Designing a minibinder against a Haploplasma Fic family protein

The target is a Fic family protein from Haploplasma, possibly just one domain of it: MEKDLLEMHKNHLKNLMHEKRITDISFFNECFLPAYTYDAVSLEGKSKIPYEEVKKLIKYGEIARFDKREQKEVLNHVNCYNQILKWTSAKKDLTEDMIKDLHEMLMKDILVGGVYRNVNIQILGAIHQPPDYIKVYDRMKKLFSDQDLDNMNYFDKGIYLHAMIAKIHPFLDGNGRLTRLILNFYLIKSGHIPITIPLDSRTEYFNAIDIFKEQKDIMPLKLFIKNMLNKRYEELIDELEVEC

The starting design is a 76-residue minibinder: MTEEEMREMAKPLAKFLIDLYKDLLGKEGKIYAEIYIKRGRVAIPVYAKDPGGDRLLYELNLTAKRLKSYYEEIMR

Predicted starting complex, target first:
């Protein structure tokens, strides 16, 4: 077996969990979900709700003093994350129709979701602009029918789908959050823990995506994702180890 | 475990990380690592040399116990 730092971290965490008799990933989801949701909506500028209030919103539901649209962005993301957990537990693989269903859930009560854009858009400040809307349907269809995709391991598949869907930009809104949900689906399917991308990593993350869009070089994005995952493994392992 | 013992275990691990990042970056680029040992922990930052200043790629941070475990894994 080829040695890799990610696999060493994964195996060490697995052994530590076995020693501690922790068998349920929901331990990680309880701590992870508020951070992930906060980062997802903050990274895209969709909510100004503070992190501590996001935690309360997830636990207790809507809070009258915050904007209703922003609360929908938060709660819809939570529902989408729970949906990807359900799909991984059911041992499903993502189809194009499931991607549309996930987007519909993400946009629920905000705008019409699950339908590819029918207008051209410009991303402010981006060097690479999304393709003409008339190409979106065929590019998404080609992506999900590509036999090379079926030959990828789940880890590489998640990174590739994240990158390609970010490039195609198939929806009017929610593309960034959708690609990160897809990534975490495949990280979990590959036997890894999920990750979040905090605001202070924003520049490195978007630069890596831009390199893929411009040069078709996925390695900066792959490196970024591996580093975020390695850091999270180290944090969880430190947290679980008891020192007297 | 002594600081000297930790440093000797960290050297093969640092080389492993250097080779890993050379492979990931797909270039002969200058990749190097440093070893810092403090209060029973080892930190192994890995850098890429760039003309505008060296760039931190990743820093592995382990307790002595994990250092030994990872060392043994690499040496298998």
């Amino acid at each position: 077996m080829e040695k890799d730092l990610l696999e060493m971290h994964k195996n060490h965490l697995k052994n530590l969990m076995h020693e501690k008799r922790i068998t349920d990933i929901s331990f990680f989801n309880e701590c992870f979900l508020p951070a992930y949701t906060y980062d997802a909506v903050s990274l895209e500028g969709k909510s100004k709700i503070p992190y501590e209030e996001v935690k309360k919103l997830i636990k207790y539901g809507e809070i009258a003093r915050f904007d209703k649209r922003e609360q929908k962005e938060v709660l819809n993301h939570v529902n989408c994350y729970n949906q990807i957990l359900k799909w991984t537990s059911a041992k499903k693989d993502l189809t194009e129709d499931m991607i549309k269903d996930l987007h519909e859930m993400l946009m629920k009560d905000i705008l019409v979701g699950g339908v590819y854009r029918n207008v051209n858009i410009q991303i402010l400040g981006a060097i690479h602009q999304p393709p003409d809307y008339i190409k979106v349907y065929d590019r998404m269809k080609k992506l999900f029918s590509d036999q090379d995709l079926d030959n990828m391991n789940y880890f590489d598949k998640g990174i590739y789908l994240h990158a390609m869907i970010a490039k195609i930009h198939p929806f009017l809104d929610g593309n960034g959050r959708l690609t990160r949900l897809i990534l975490n689906f495949y990280l979990i399917k590959s036997g890894h823990i999920p990750i979040t991308i905090p605001l202070d990593s924003r520049t490195e993350y978007f630069n890596a995506i831009d390199i893929f869009k411009e040069q078709k070089d996925i390695m900066p994005l792959k490196l970024f994702i591996k580093n975020m995952l390695n850091k999270r493994y180290e944090e969880l392992i430190d947290e679980l180890e008891v020192e007297c | 475990m002594t600081e000297e013992e930790m440093r000797e275990m960290a050297k093969p691990l640092a080389k492993f990380l250097i080779d890993l990042y050379k492979d990931l970056l797909g270039k002969e680029g200058k990749i190097y690592a440093e070893i810092y040992i403090k209060r029973g922990r080892v930190a192994i930052p890995v850098y890429a040399k760039d003309p505008g200043g060296d760039r931190l790629l990743y820093e592995l941070n382990l307790t002595a116990k994990r250092l030994k475990s990872y060392y043994e894994e690499i040496m298998r």

The site is mostly helical and joins two stretches of the target. One runs from Lys3 to Glu19 and includes Leu5, Met8, His9 and His12. The other runs from Met219 to Glu241, with Leu223, Lys226 and Asn227 followed by the acidic Glu234, Asp238 and Glu241. Every structure and every change in binding here is computed, and none has been checked by measurement. All mutations are in the binder, and each variant is built on and compared with the best design so far.

Q: Phe16, in the binder's first helix, packs against target Lys3, Asp4, Leu5 and Met8, while Glu59, in its third strand, only grazes target Glu234. Suppose we introduce Phe16Val + Glu59Arg. What happens to binding?

A: Predicted binding stays put, and we keep the starting design. Val16 reaches only target Lys3, and Arg59 remains peripheral. Binder Leu13 now packs on target Met8 and binder Glu73 hydrogen-bonds to target Asn11, which may make up for the missing ring.

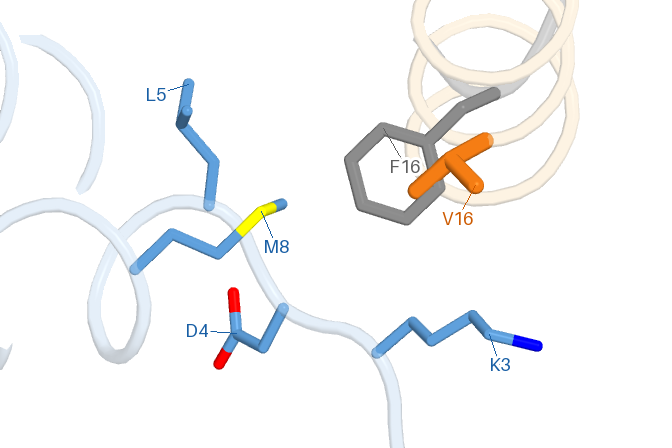
Phe16Val is shown with the old side chain in gray, the new one in orange, and target Lys3, Asp4, Leu5 and Met8 in blue. Here and below, any dashes link polar atoms that lie close in one sampled model; the description keeps to bonds found in a majority of the models.

Q: Glu73, in the second helix, lies against target Met8. What happens to affinity when Glu73Ala is introduced?

A: Computed affinity holds steady, and the mutation is not kept. Ala73 hardly reaches the target, and binder Tyr58 stops packing on target Glu234. The glutamate seems to contribute little.

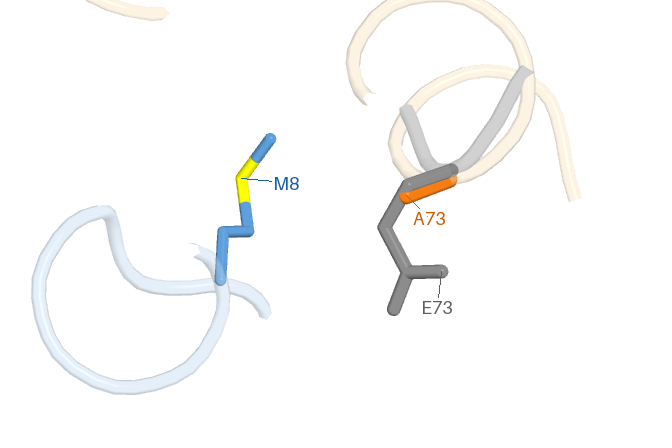
Glu73Ala is shown beside target Met8.

Q: Leu17, in the first helix, rests on target Leu5. Is Leu17Phe tolerated without loss of affinity?

A: No, a large loss is predicted, and we discard the variant. It has no reliable bound structure to inspect, but a rigid ring may be too bulky for a spot where two leucines meet.

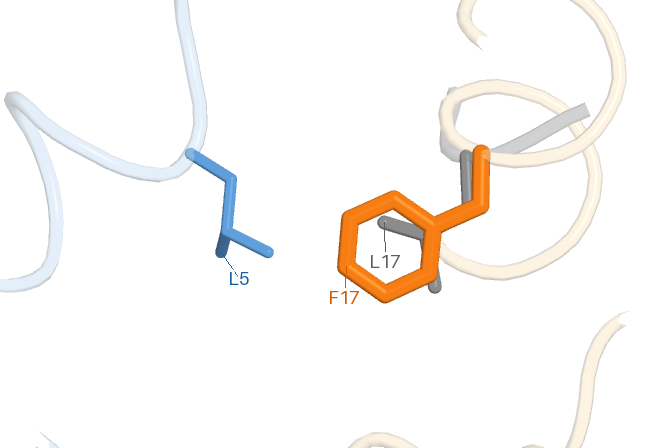
Leu17Phe is shown beside target Leu5.

Q: Tyr70, in the second helix, packs against target Met8, His9 and His12 and hydrogen-bonds to His9. Is Tyr70Ile a stronger or weaker binder than the best design so far?

A: Weaker, by prediction, so Tyr70 stays. The variant's placement on the target is uncertain. Isoleucine is hydrophobic, but it probably cannot replace both a broad ring and a hydrogen-bonding hydroxyl.

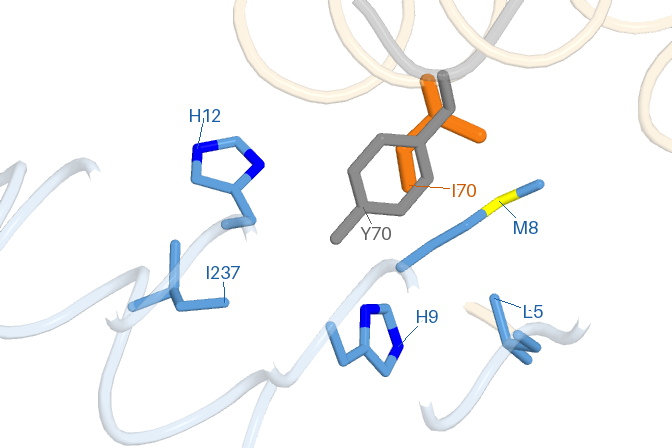
Tyr70Ile is shown with target Met8, His9 and His12.

Q: Leu24, in the first helix, touches target Met219 and Lys226. Arg66, in the second, packs on target His12, Ile237 and Glu241 and forms salt bridges with Asp238 and Glu241. Does Leu24Met + Arg66Ser push affinity up or down?

A: Up, and by a large predicted margin, making this the best design so far. Met24 packs on target Leu223, and Ser66 hydrogen-bonds to target His12 and Glu241. Binder Leu60, Thr63 and Ser69 also gain contacts, with target Glu234, Glu241 and His12 respectively. A small serine may let the surfaces settle closer, though we cannot divide the credit between the mutations.

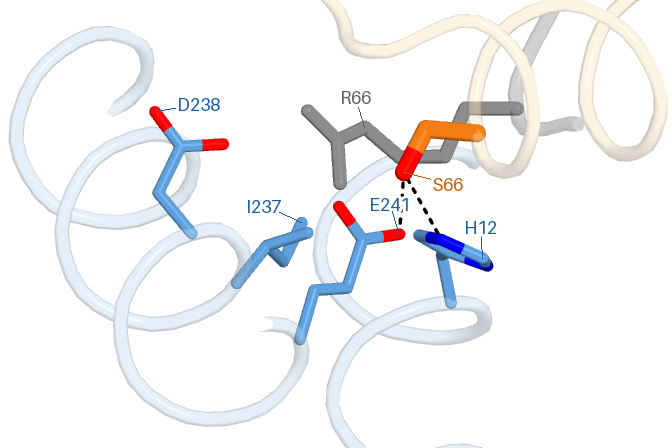
Arg66Ser is shown with target His12, Ile237, Asp238 and Glu241.

Q: Tyr21, in the first helix, packs on target Leu223 and hydrogen-bonds to Asn227. Leu60, in the third strand, lies on target Glu234. If we introduce Tyr21Ile + Leu60Phe, what happens to binding?

A: Predicted binding decreases sharply, and neither mutation is kept. No dependable arrangement of the complex emerges. Losing the tyrosine's ring and hydroxyl could be responsible, as could crowding at position 60.

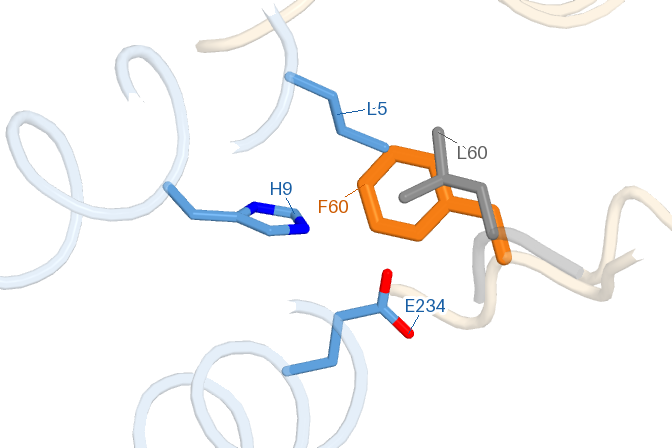
Leu60Phe is shown with target Leu5, His9 and Glu234.

Q: Tyr58, in the third strand, packs against target Leu5, Asn227, Asn230 and Glu234, and hydrogen-bonds to Glu234 and the backbone of Asn230 and Lys231. What does Tyr58Phe do to affinity?

A: Modelled affinity falls, so Tyr58 stays. Phenylalanine packs in much the same way but makes none of those hydrogen bonds, and binder Glu73 loses a backbone hydrogen bond to target Lys3. Since the mutation removes only the hydroxyl, that group probably helps anchor the ring against this polar helix.

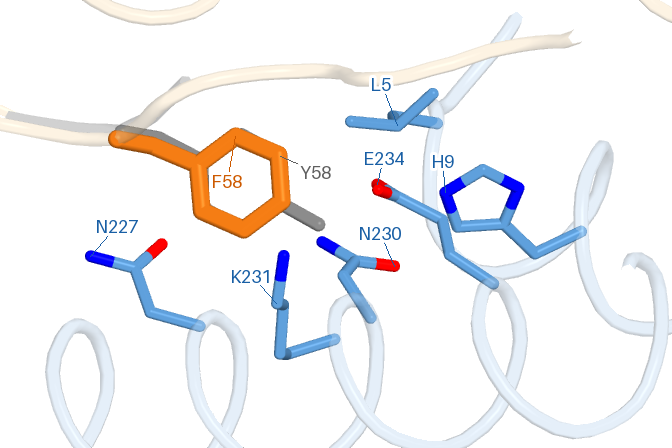
Tyr58Phe is shown with target Leu5, Asn227, Asn230, Lys231 and Glu234.

Q: Leu20, in the first helix, just brushes target Asp4 and Leu5, and Tyr70 still sits against target Met8, His9 and His12. Is Leu20Met + Tyr70Asn tolerated?

A: No, much of the predicted affinity is lost, and the variant is dropped. Its binding mode is unresolved. Given the isoleucine result, removal of the Tyr70 ring is a reasonable suspect, although Met20 may contribute.

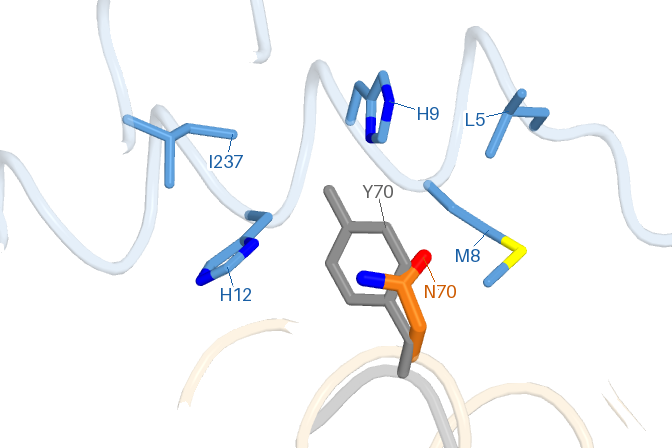
Tyr70Asn is shown with target Met8, His9 and His12.

Q: Met24 rests on target Leu223, and Leu60 on target Glu234. Is Met24Lys + Leu60Arg a stronger or weaker binder?

A: It is predicted to be far weaker and is set aside. The complex cannot be placed with confidence. Both mutations put a positive charge where a hydrophobic side chain was packing, and this pair cannot tell us which matters.

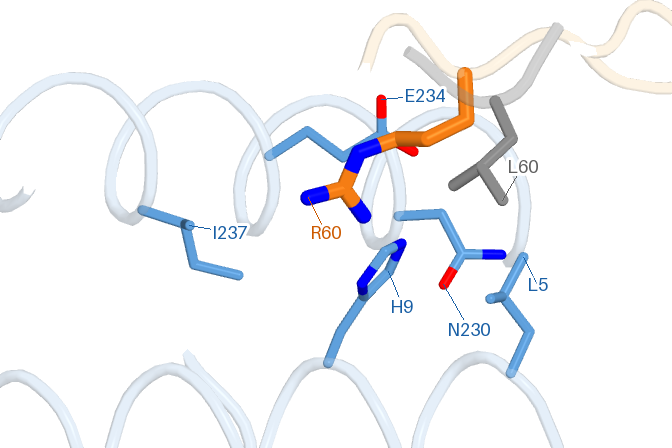
Leu60Arg is overlaid on the earlier design's pose, with target Leu5, Asn230, Glu234 and Ile237.

Q: Glu73 touches target Met8, and its backbone hydrogen-bonds to target Lys3. Would you expect Glu73Thr to move affinity up or down?

A: Neither direction, the prediction suggests, so it is not adopted. Thr73 still packs on target Met8, while the backbone bond disappears, as does the bond from binder Ser69 to target His12. As with alanine, the position appears forgiving.

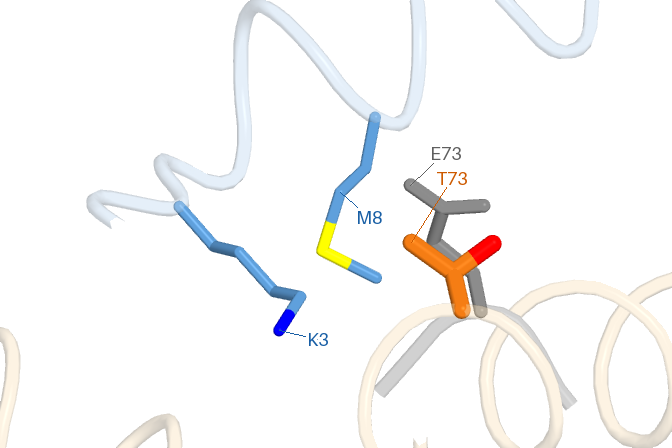
Glu73Thr is shown with target Lys3 and Met8.

Q: Now take Met24, on target Leu223, by itself. What happens to binding with Met24Lys?

A: Predicted binding decreases steeply, so Met24 stays. Lys24 gives up the packing and sits near target Lys226, and binder Ser69 loses its bond to target His12. Charge repulsion and lost hydrophobic contact are the likely causes. This mutation could explain the earlier pair's result, leaving the effect of Leu60Arg unknown.

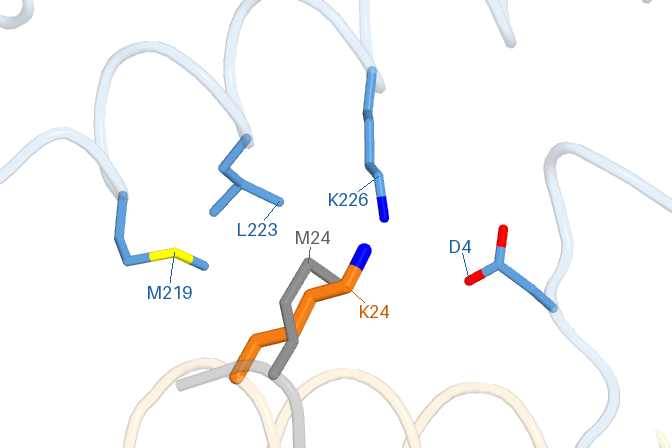
Met24Lys is shown with target Met219, Leu223 and Lys226.

Q: In the second helix, Ser69 hydrogen-bonds to target His12, and Glu73 contacts target Lys3 and Met8. What happens to affinity with Ser69Tyr + Glu73Val?

A: Computed affinity rises, and this becomes the best design so far. Tyr69 packs on target His12 and reaches Asn15 with a hydrogen bond, while Val73 packs on target Met8. Earlier changes at position 73 made little difference, which points toward the tyrosine, but neither mutation is tested alone.

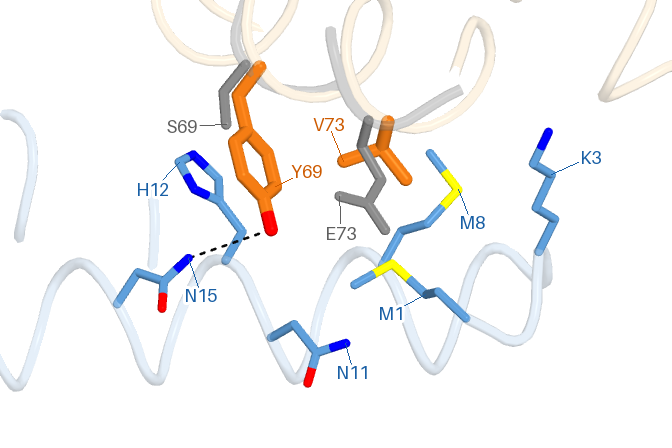
Ser69Tyr + Glu73Val is shown with target Met8, Asn11, His12 and Asn15.

Q: Gly29, in a loop, makes no lasting contact with the target, while Ser66 hydrogen-bonds to target His12 and Glu241. Is Gly29Asn + Ser66Arg tolerated?

A: No, the predicted loss is large, and we keep neither. Arg66 regains its salt bridges to target Asp238 and Glu241, and Asn29 stays clear of the target. Binder Leu25 picks up target Leu223, but binder Leu60 shifts from target Glu234 to Leu5, and binder Leu17 and Thr63 lose their holds on target Leu5 and Glu241. The long arginine may disturb the fit more than its salt bridges repay, though replacing a loop glycine could also hurt.

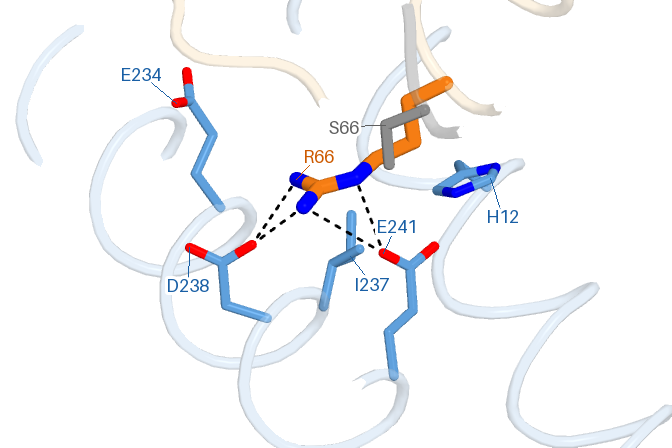
Ser66Arg is shown with target His12, Ile237, Asp238 and Glu241.

Q: Arg41, in the second strand, forms a salt bridge with target Asp238. Asn61, in the third, bonds through its backbone to target Glu234. Is Arg41His + Asn61Leu a stronger or weaker binder?

A: Weaker in the model, so it is not carried forward. Leu61 preserves the backbone bond, while His41 offers target Asp238 a hydrogen bond in place of the salt bridge. Losing the charge pair is a plausible cause, but the leucine may share responsibility.

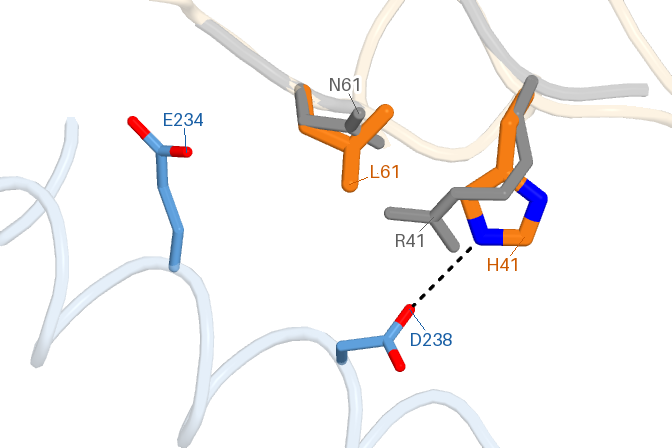
Arg41His + Asn61Leu is shown with target Glu234 and Asp238.

Q: Glu59 skims target Glu234, and Lys65, in the second helix, forms a salt bridge with target Glu19. Which way does Glu59Gln + Lys65Arg push affinity?

A: Neither way, it seems from the prediction, and the best design so far stands. Gln59 remains marginal and Arg65 keeps the salt bridge, so the interface chemistry hardly changes.

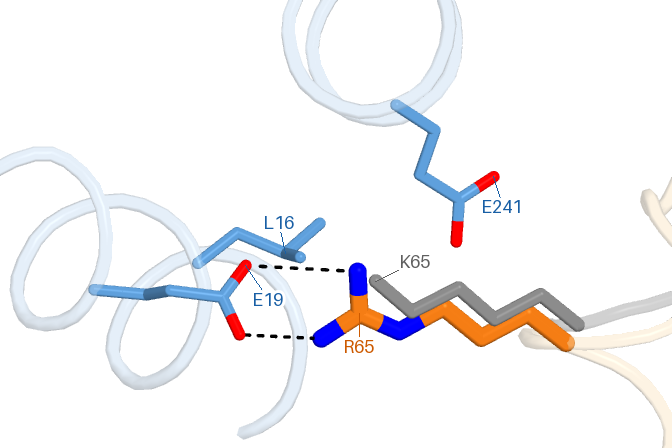
Lys65Arg is shown with target Leu16, Glu19 and Glu241.

Q: Leu20 makes only glancing contact with target Asp4 and Leu5. Suppose we introduce Leu20Glu. What happens to binding?

A: Predicted binding increases, and the mutation is kept. Glu20 forms a salt bridge with target Lys226, hydrogen-bonds to the backbone of target Leu5 and packs on Asp4. Binder Leu60 gains contact with target Leu5, while binder Arg76 loses a backbone bond to target Lys3. Linking the two stretches of the site apparently outweighs the nearby negative charge of target Asp4.

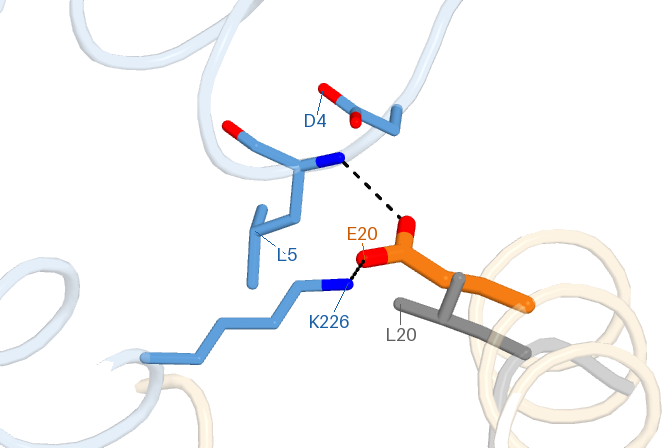
Leu20Glu is shown with target Asp4, Leu5 and Lys226.

The best design overall carries Leu20Glu + Leu24Met + Arg66Ser + Ser69Tyr + Glu73Val. It has a confidently modelled interface and is predicted to bind far better than the start: MTEEEMREMAKPLAKFLIDEYKDMLGKEGKIYAEIYIKRGRVAIPVYAKDPGGDRLLYELNLTAKSLKYYYEVIMR

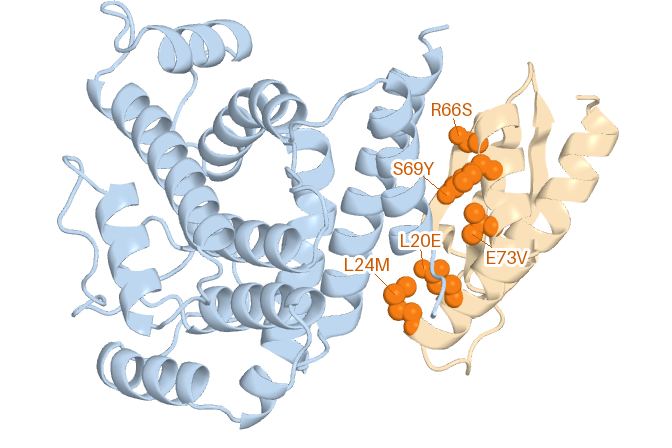
The final complex is shown with the target in pale blue, the binder in pale orange, and side chains that differ from the start as orange spheres.

What, then, does this target want from a binder? The predictions favor tyrosine at binder positions 58 and 70, where it combines packing with hydrogen bonds, and leucine at 17 against target Leu5. Near target Lys226, they favor an acid at 20 and a hydrophobic side chain such as methionine at 24. With less certainty, since these were changed in pairs, they favor a small polar residue at 66, tyrosine at 69 against target His12, and retaining Tyr21, Arg41 and Leu60. Positions 59 and 73 look permissive.

The predictions argue against phenylalanine at 17, lysine at 24, and removing the hydroxyl at 58 or the ring at 70. Arginine at 66 is also suspect despite its salt bridges, so judge a charge pair by how the rest of the interface fits around it.